# Fitting a minibinder to a strand and helix of a thioesterase

An exposed β-strand offers backbone hydrogen bonds, but these alone do little to distinguish one protein from another. The site on this Methanocorpusculaceae thioesterase combined such a strand with a helix bearing both hydrophobic and polar side chains. A binder had to pair with the strand while matching the mixed chemistry beside it.

Target sequence: MQLKTVIRVDWDDLDAYGHVNNLIILRYVQTSRIHLCEEVGLMKGSTRPAHAPILAATSCRYCKPLYYPGTVTVDSVVTEVKNTSFLISHSIYDSDANLIATAEDVLVYFDYESECKTPIPDDLRERLLRFCSTETK

Starting minibinder, 79 residues: NRFLRAVQQSAIRQLAKQLRYSESDFDPESRLTPIGDDRYELRARARRFDFIMRFLVLRNAAGGFGLEIESIRFARSSR

Predicted starting complex, target first:
């Protein structure tokens, strides 16, 4: 369905004036991206896997400032699963449920032995499709 | 122009810090383009990625400035 990742705004995320630098949101998106990859079995800790998701592209658009203290909720969905790639859409909310940013990732299924992208296996495709959502209550 | 060079350097520094890159990872041919209303677009390249970052420059009374990032996009270079 939808993956939710809750992140506390860290004291270290602030500038000298107590404001969160907008670029830190890229780290919150990365956290959710990794979380989704773990949930579908694409991440296996610190070892070098035979196959890996490679970030081919990302974009982030900042809507509202983020303040301390608080939490961030990153809601992530898989929007498309192609032959060798898949897309993730992220919506980032503050603790008052204001949309503070949006992001979109393109990830490529990569085989390290052949050093190229490779087709997503059917079992991985099925696991990715579980995070596709067109019906949100 | 010295101001624009300072803005570009600040944008590169912030981007490098977030990515955990060195500033020297960035291609020296980075380009800063005004897009109106004190807004700028930085086009940069580092470590096989092309970056496009758009931001507002906010000047302070002390003669310094800050950057308010509006968007960032990066993709693996097509070269």
């Amino acid at each position: 369905m939808q993956l939710k990742t809750v992140i506390r705004v860290d004291w270290d995320d602030l500038d000298a004036y107590g404001h969160v630098n907008n670029l830190i949101i890229l780290r919150y998106v990365q956290t959710s991206r990794i979380h989704l990859c773990e949930e579908v079995g694409l991440m296996k800790g610190s070892t070098r896997p035979a196959h890996a998701p490679i970030l081919a592209a990302t974009s982030c658009r900042y809507c509202k400032p983020l303040y301390y203290p608080g939490t961030v909720t990153v809601d992530s969905v898989v929007t498309e699963v192609k032959n060798t790639s898949f897309l993730i859409s992220h919506s980032i909310y503050d603790s008052d449920a204001n949309l503070i940013a949006t992001a979109e990732d393109v990830l490529v299924y990569f085989d390290y032995e052949s050093e190229c992208k490779t087709p997503i296996p059917d079992d991985l495709r099925e696991r990715l499709l579980r995070f596709c959502s067109t019906e949100t209550k | 122009n010295r101001f624009l060079r300072a803005v570009q350097q600040s944008a590169i520094r912030q981007l490098a810090k977030q990515l955990r890159y060195s500033e020297s990872d960035f291609d020296p041919e980075s380009r800063l383009t005004p897009i109106g209303d004190d807004r700028y677009e930085l086009r940069a390249r580092a470590r096989r990625f092309d970056f496009i970052m758009r931001f507002l420059v906010l000047r302070n009374a002390a003669g310094g400035f800050g950057l308010e990032i509006e968007s960032i996009r990066f993709a693996r270079s097509s070269r």

All structures and binding effects here were model predictions, and experiments might show otherwise.

In the starting design, binder strand 4 ran along the target strand, with E70, I72, F74 and R76 making backbone hydrogen bonds to target Y62, C60, T58 and A56, respectively. Binder helix 1 met the target helix at L23 and R27. Each trial made one or two swaps in the current lead, the best binder design up to that point.

## The paired strands and their flanks

Trial 1 swapped Q to A at position 14 and R to K at position 76. The predicted effect was negative. In helix 1, Q14 had only grazed target N21 and L23, whereas R76 had rested against target I54 and A56. The variant could not be placed reliably, so neither swap could be singled out.

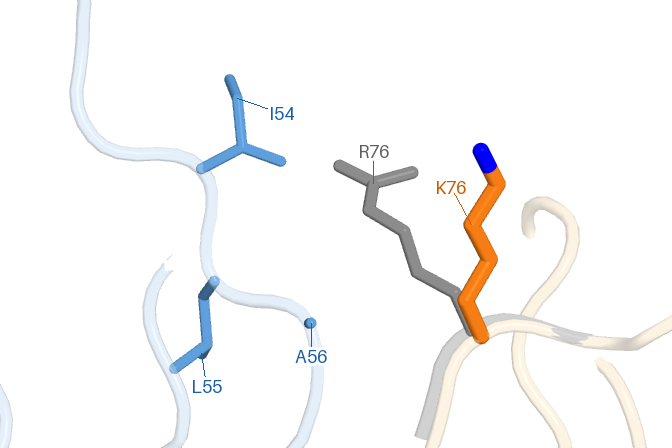
R to K at position 76, overlaid on the earlier pose near target I54, L55 and A56, with the old side chain gray, the new one orange and target residues blue. Each close-up shows one of several predicted models, with close polar atoms joined by dashes; the text goes by what most predictions agree on, which may be fewer bonds.

Trial 2, E to K at position 70, had a strongly negative predicted effect. E70 had paired with target Y62 through its backbone, which lysine could also do in principle. The charge reversal may have been responsible, but there was no dependable model of the complex to show how.

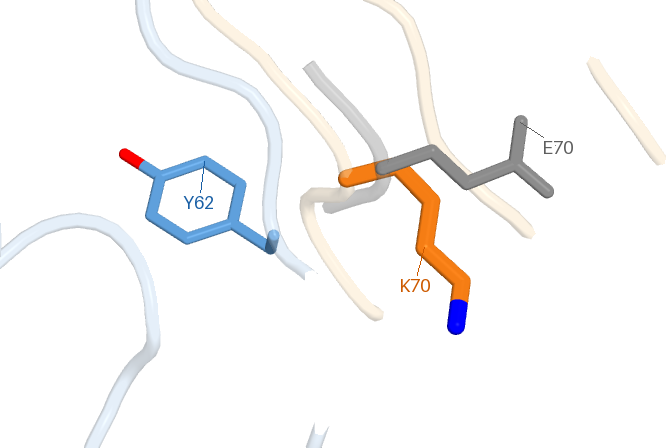
E to K at position 70, overlaid on the earlier pose beside target Y62.

Trial 3 swapped A to L at position 75, and the predicted effect was neutral. Both side chains lay against target A57, so the extra bulk found no new partner.

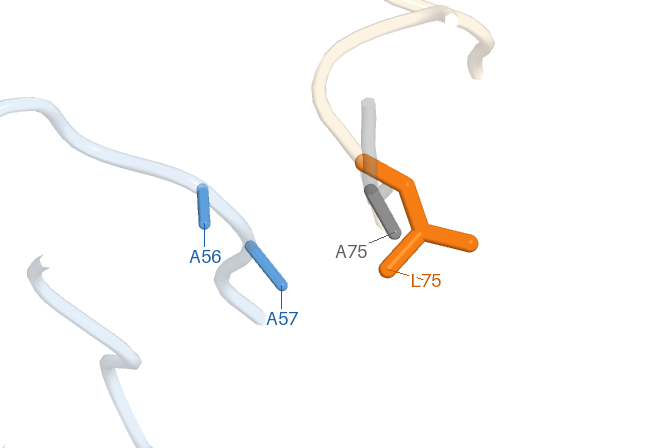
A to L at position 75, with target A56 and A57.

In trial 4, swapping R to Q at position 20 gave a strongly negative predicted effect. This loop arginine had sat near target R27, and removing a like charge might have been expected to help. Instead, the binder's placement became uncertain, a result the original contacts did not explain.

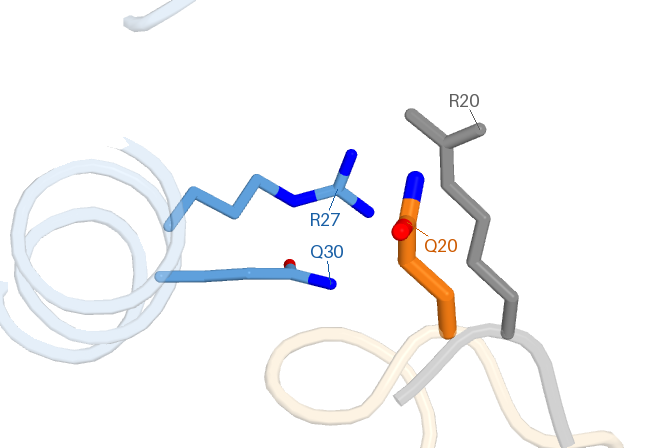
R to Q at position 20, overlaid on the earlier pose near target R27 and Q30.

Trial 5 combined F to Y at position 74 with A to V at position 75, with essentially no predicted effect. Tyrosine kept phenylalanine's contacts with target L26, L55 and T58, and valine still met target A57. The starting design remained the current lead.

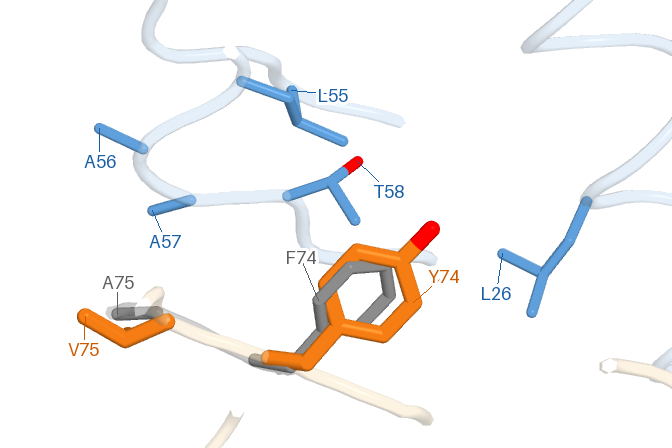
F to Y at position 74 and A to V at position 75, with target L26 and L55 through T58.

## Along strand 4 and beside target R27

Trial 6 swapped E to W at position 68, and the predicted effect was positive. The glutamate, in strand 4, had made no lasting contact, while tryptophan lay against target loop residues K64 and P65. Its broad ring probably covered nonpolar surface on the proline and the lysine's carbon chain. This variant became the current lead.

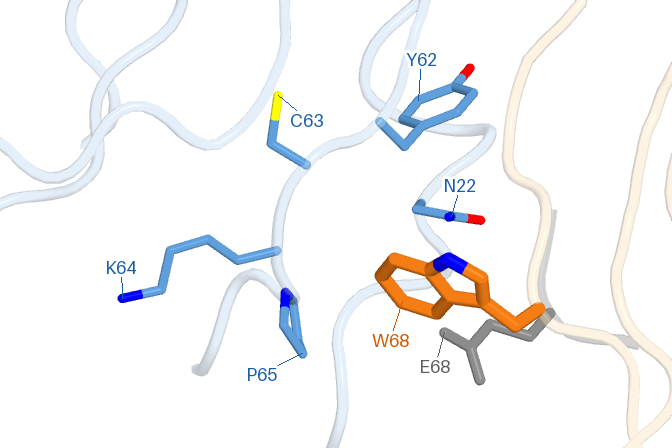
E to W at position 68, with target N22 and Y62 through P65.

For trial 7, K to W at position 17, the predicted effect was neutral. The helix 1 lysine had brushed target R27, and the variant made a backbone hydrogen bond to it. Such a bond needs no aromatic ring, and the swap was not kept.

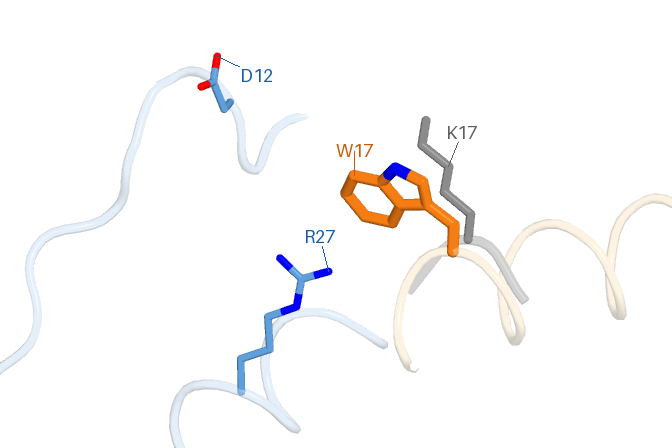
K to W at position 17, with target D12 and R27.

Trial 8 swapped F to M at position 74, with a positive predicted effect. In the current lead, F74 had packed against target T58 and paired with its backbone, and methionine did the same. A flexible side chain may have fitted more comfortably, although the contacts revealed no reason for the gain. M74 was carried forward with W68.

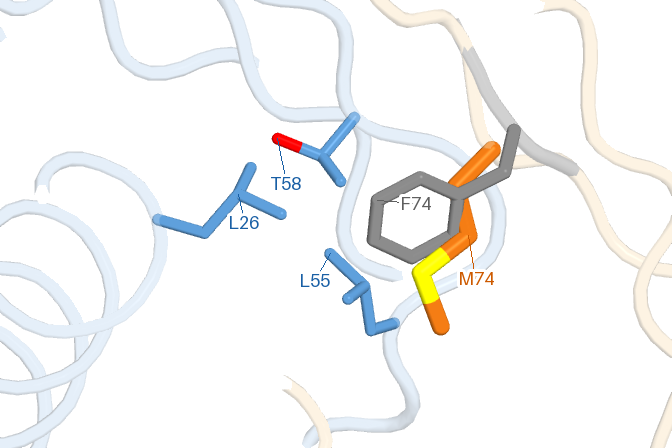
F to M at position 74, with target L26, L55 and T58.

## Around target L23 and A57

Trial 9 paired L to V at position 19 with M to R at position 53. The predicted effect was strongly negative. Position 19, in helix 1, lost its light contact with target L26. In strand 3, M53 had packed against target L23, which arginine hardly reached. Binder Q14 also lost a hydrogen bond to target N21, and binder Q18 lost its packing against target I24 and a hydrogen bond to R27. A charge beside the leucine or a β-branched residue in the helix could each have unsettled this region.

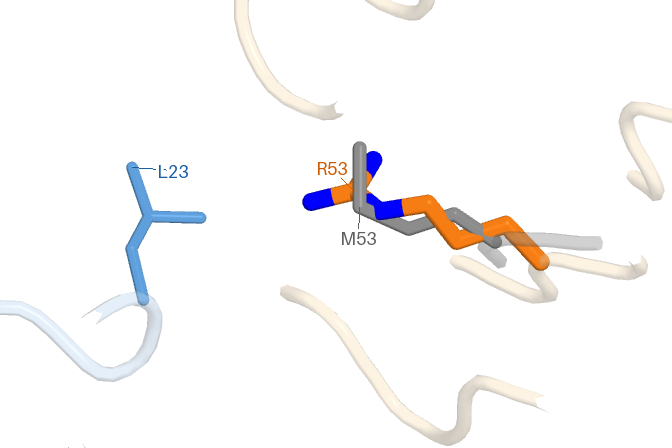
M to R at position 53, with target L23.

Trial 10 tried A to V at position 75 alone, and the predicted effect was negligible. Alanine had rested on target A57, while valine only skimmed A56 and A57. Alanine stayed.

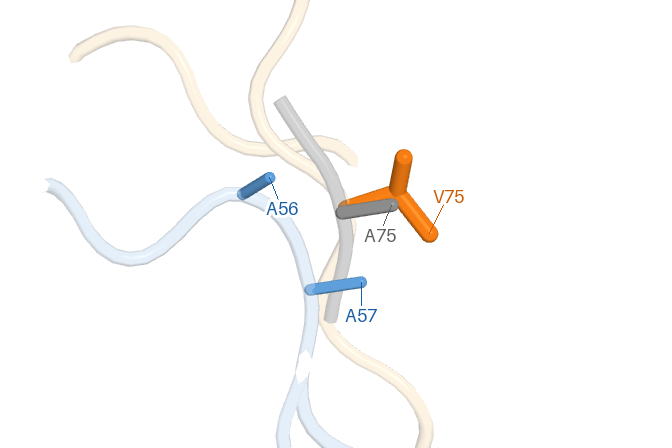
A to V at position 75, with target A56 and A57.

In trial 11, I to A at position 69 and M to R at position 74 together had a strongly negative predicted effect. I69 had packed against target N22, L23 and Y62, and M74 against target T58. No reliable arrangement emerged for the variant. Lost hydrophobic bulk and added charge were both plausible causes.

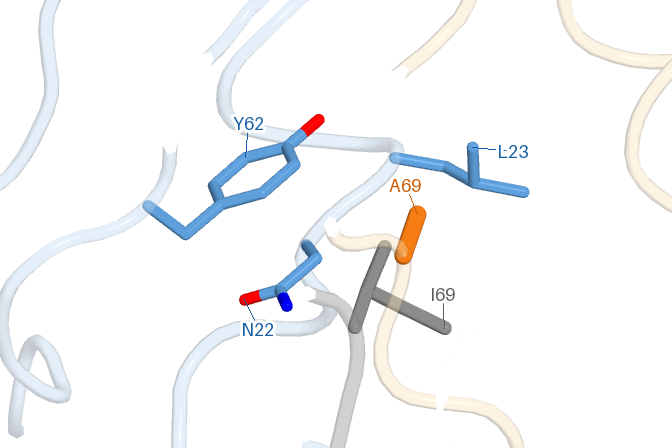
I to A at position 69, with target N22, L23 and Y62.

Trial 12, A to T at position 75, was neutral in its predicted effect. Threonine met target A57 as alanine had, and its hydroxyl gained no hydrogen bond to the target. The current lead stood.

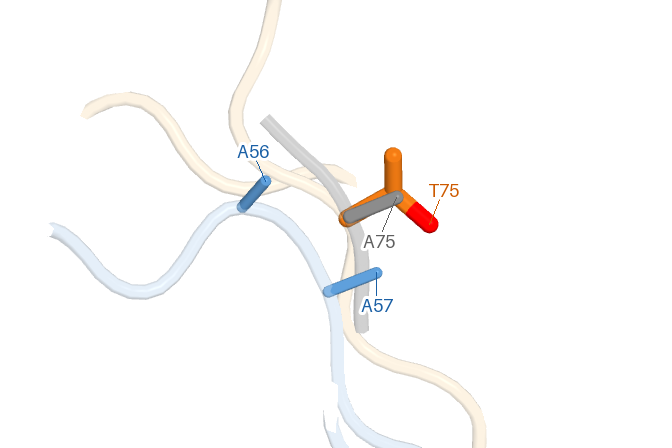
A to T at position 75, with target A56 and A57.

## Helix 1 and the neighbouring strands

Trial 13 swapped Q to N at position 18, with no appreciable predicted effect. Glutamine had packed against target L23 and I24 and hydrogen-bonded to R27. The shorter amide kept the L23 contact and bonded to the I24 backbone instead, apparently an even exchange. It was not retained.

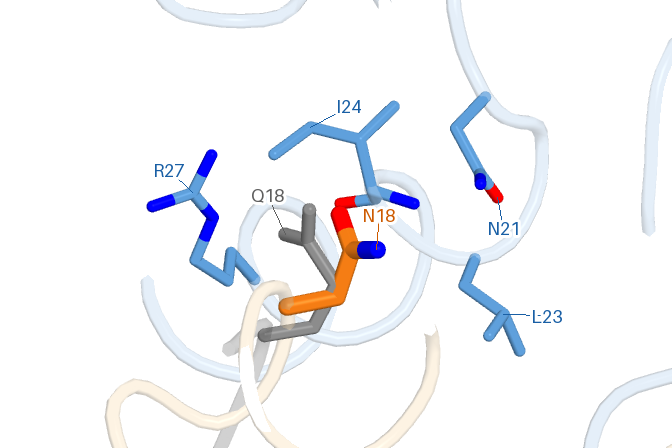
Q to N at position 18, with target N21, L23, I24 and R27.

Trial 14 combined Q to I at position 18 with I to A at position 69, and the predicted effect was positive. I18 gave up a side-chain hydrogen bond to target R27 but kept the backbone one, and reached target L26 as well as L23 and I24. A69 preserved the backbone hydrogen bond to target N22 and the packing against L23 and Y62, while binder W68 now leaned on N22.

Isoleucine plausibly suited this hydrophobic patch better than an amide, although neither swap was tested alone. The tolerance of A69 also suggested that R74 had been the greater problem in trial 11. Both new swaps entered the current lead.

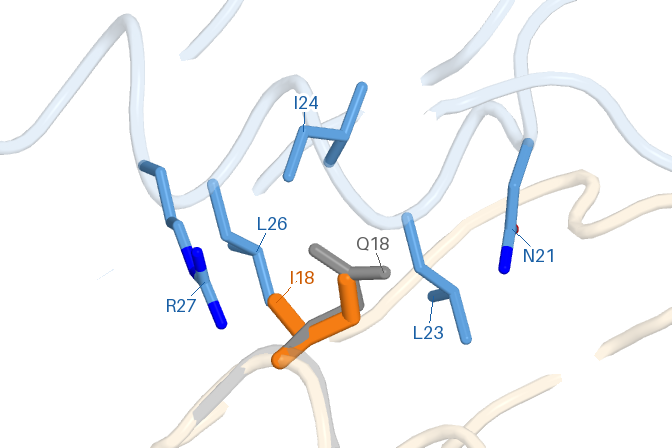
Q to I at position 18, with target N21, L23, I24, L26 and R27.

Trial 15 swapped I to Q at position 18 and F to W at position 49, for a negative predicted effect. The tryptophan, in strand 3, settled against target L55 and A56, which phenylalanine had only grazed. However, position 18 lost target L26 and its backbone bond to R27, and binder A75 lost its packing against target A57. These losses seemed to outweigh the added contact.

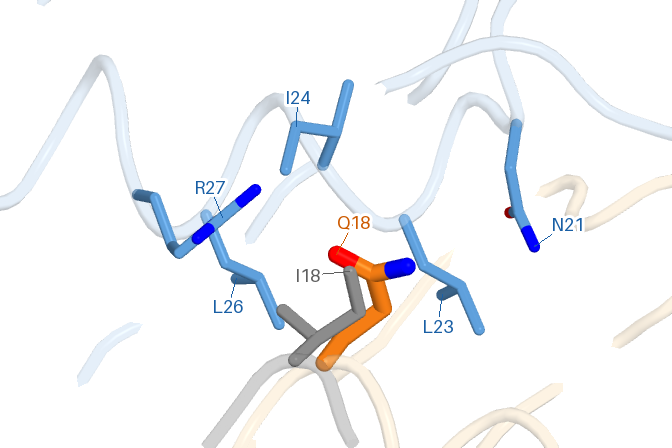
I to Q at position 18, with target N21, L23, I24, L26 and R27.

Trial 16 returned to A to V at position 75, and again the predicted effect was neutral. Valine traded alanine's packing against target A57 for glancing contact with A56 and A57, and was not kept.

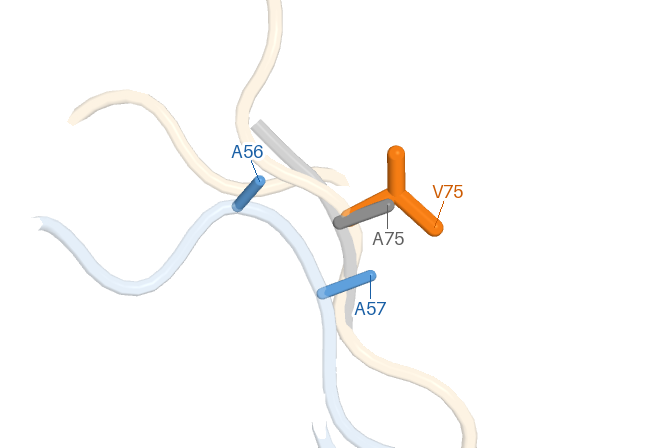
A to V at position 75, with target A56 and A57.

In trial 17, S to E at position 71 had essentially no predicted effect. Both residues lay against target R61 from strand 4. Glutamate offered an opposite charge, but no salt bridge appeared, and serine stayed.

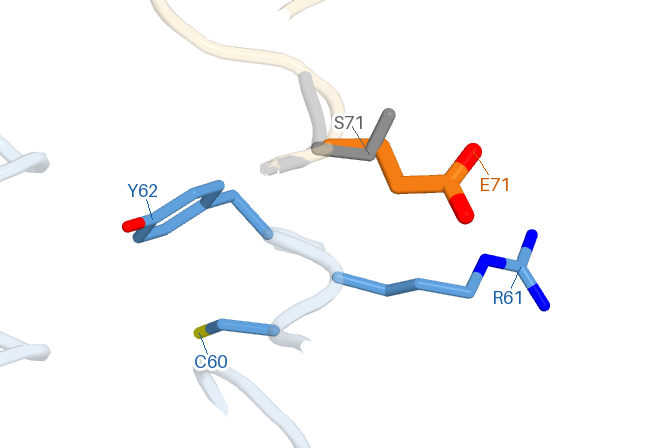
S to E at position 71, with target C60, R61 and Y62.

Trial 18 joined I to Q at position 18 with W to I at position 68. Their predicted effect was negative. Glutamine hydrogen-bonded to target R27 but lost L26, and I68 scarcely reached target N22, where tryptophan had packed. Binder K17 also lost its backbone bond to target R27, and binder S71 its packing against target R61. Reduced coverage at either swapped position could have contributed.

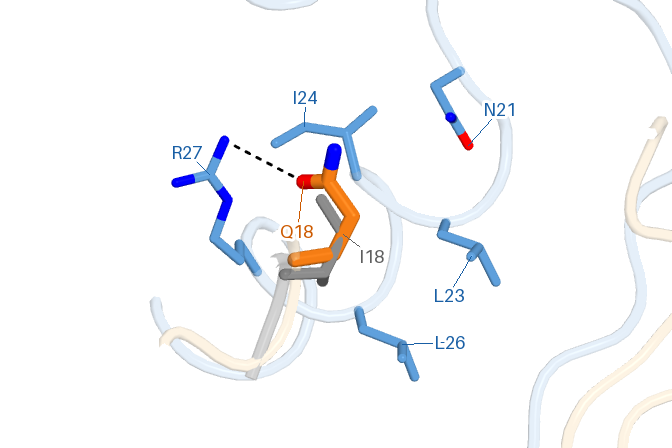
I to Q at position 18, with target N21, L23, I24, L26 and R27.

## The whole interface

The best design came from trial 14 and carried I18, W68, A69 and M74. Its predicted improvement over the start was large, and its interface was modelled with confidence.

Final sequence: NRFLRAVQQSAIRQLAKILRYSESDFDPESRLTPIGDDRYELRARARRFDFIMRFLVLRNAAGGFGLWAESIRMARSSR

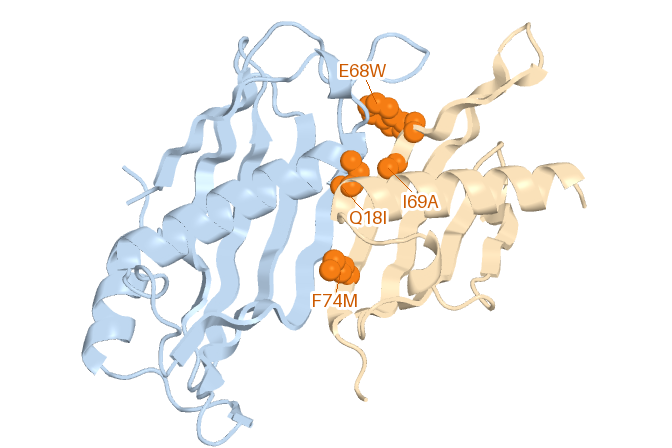
The final complex, with the target pale blue, the binder pale orange and side chains that differ from the start as orange spheres.

The predictions favored a binder strand whose backbone paired with the target at positions 70, 72, 74 and 76, with I72 packing against target L26 and Y62. Single swaps supported a large aromatic residue at position 68 and flexible methionine over phenylalanine at 74. Paired swaps pointed, less directly, to a hydrophobic residue at 18 facing target L23, I24 and L26, with alanine sufficient at 69 in that setting. Position 75 accepted alanine, valine, leucine or threonine without a clear preference.

The changes to avoid were lysine in place of E70 and glutamine in place of R20. Arginine at 53 or 74 also appeared only in much poorer designs, though always with a second swap, so nonpolar side chains remained the better supported choice at both positions.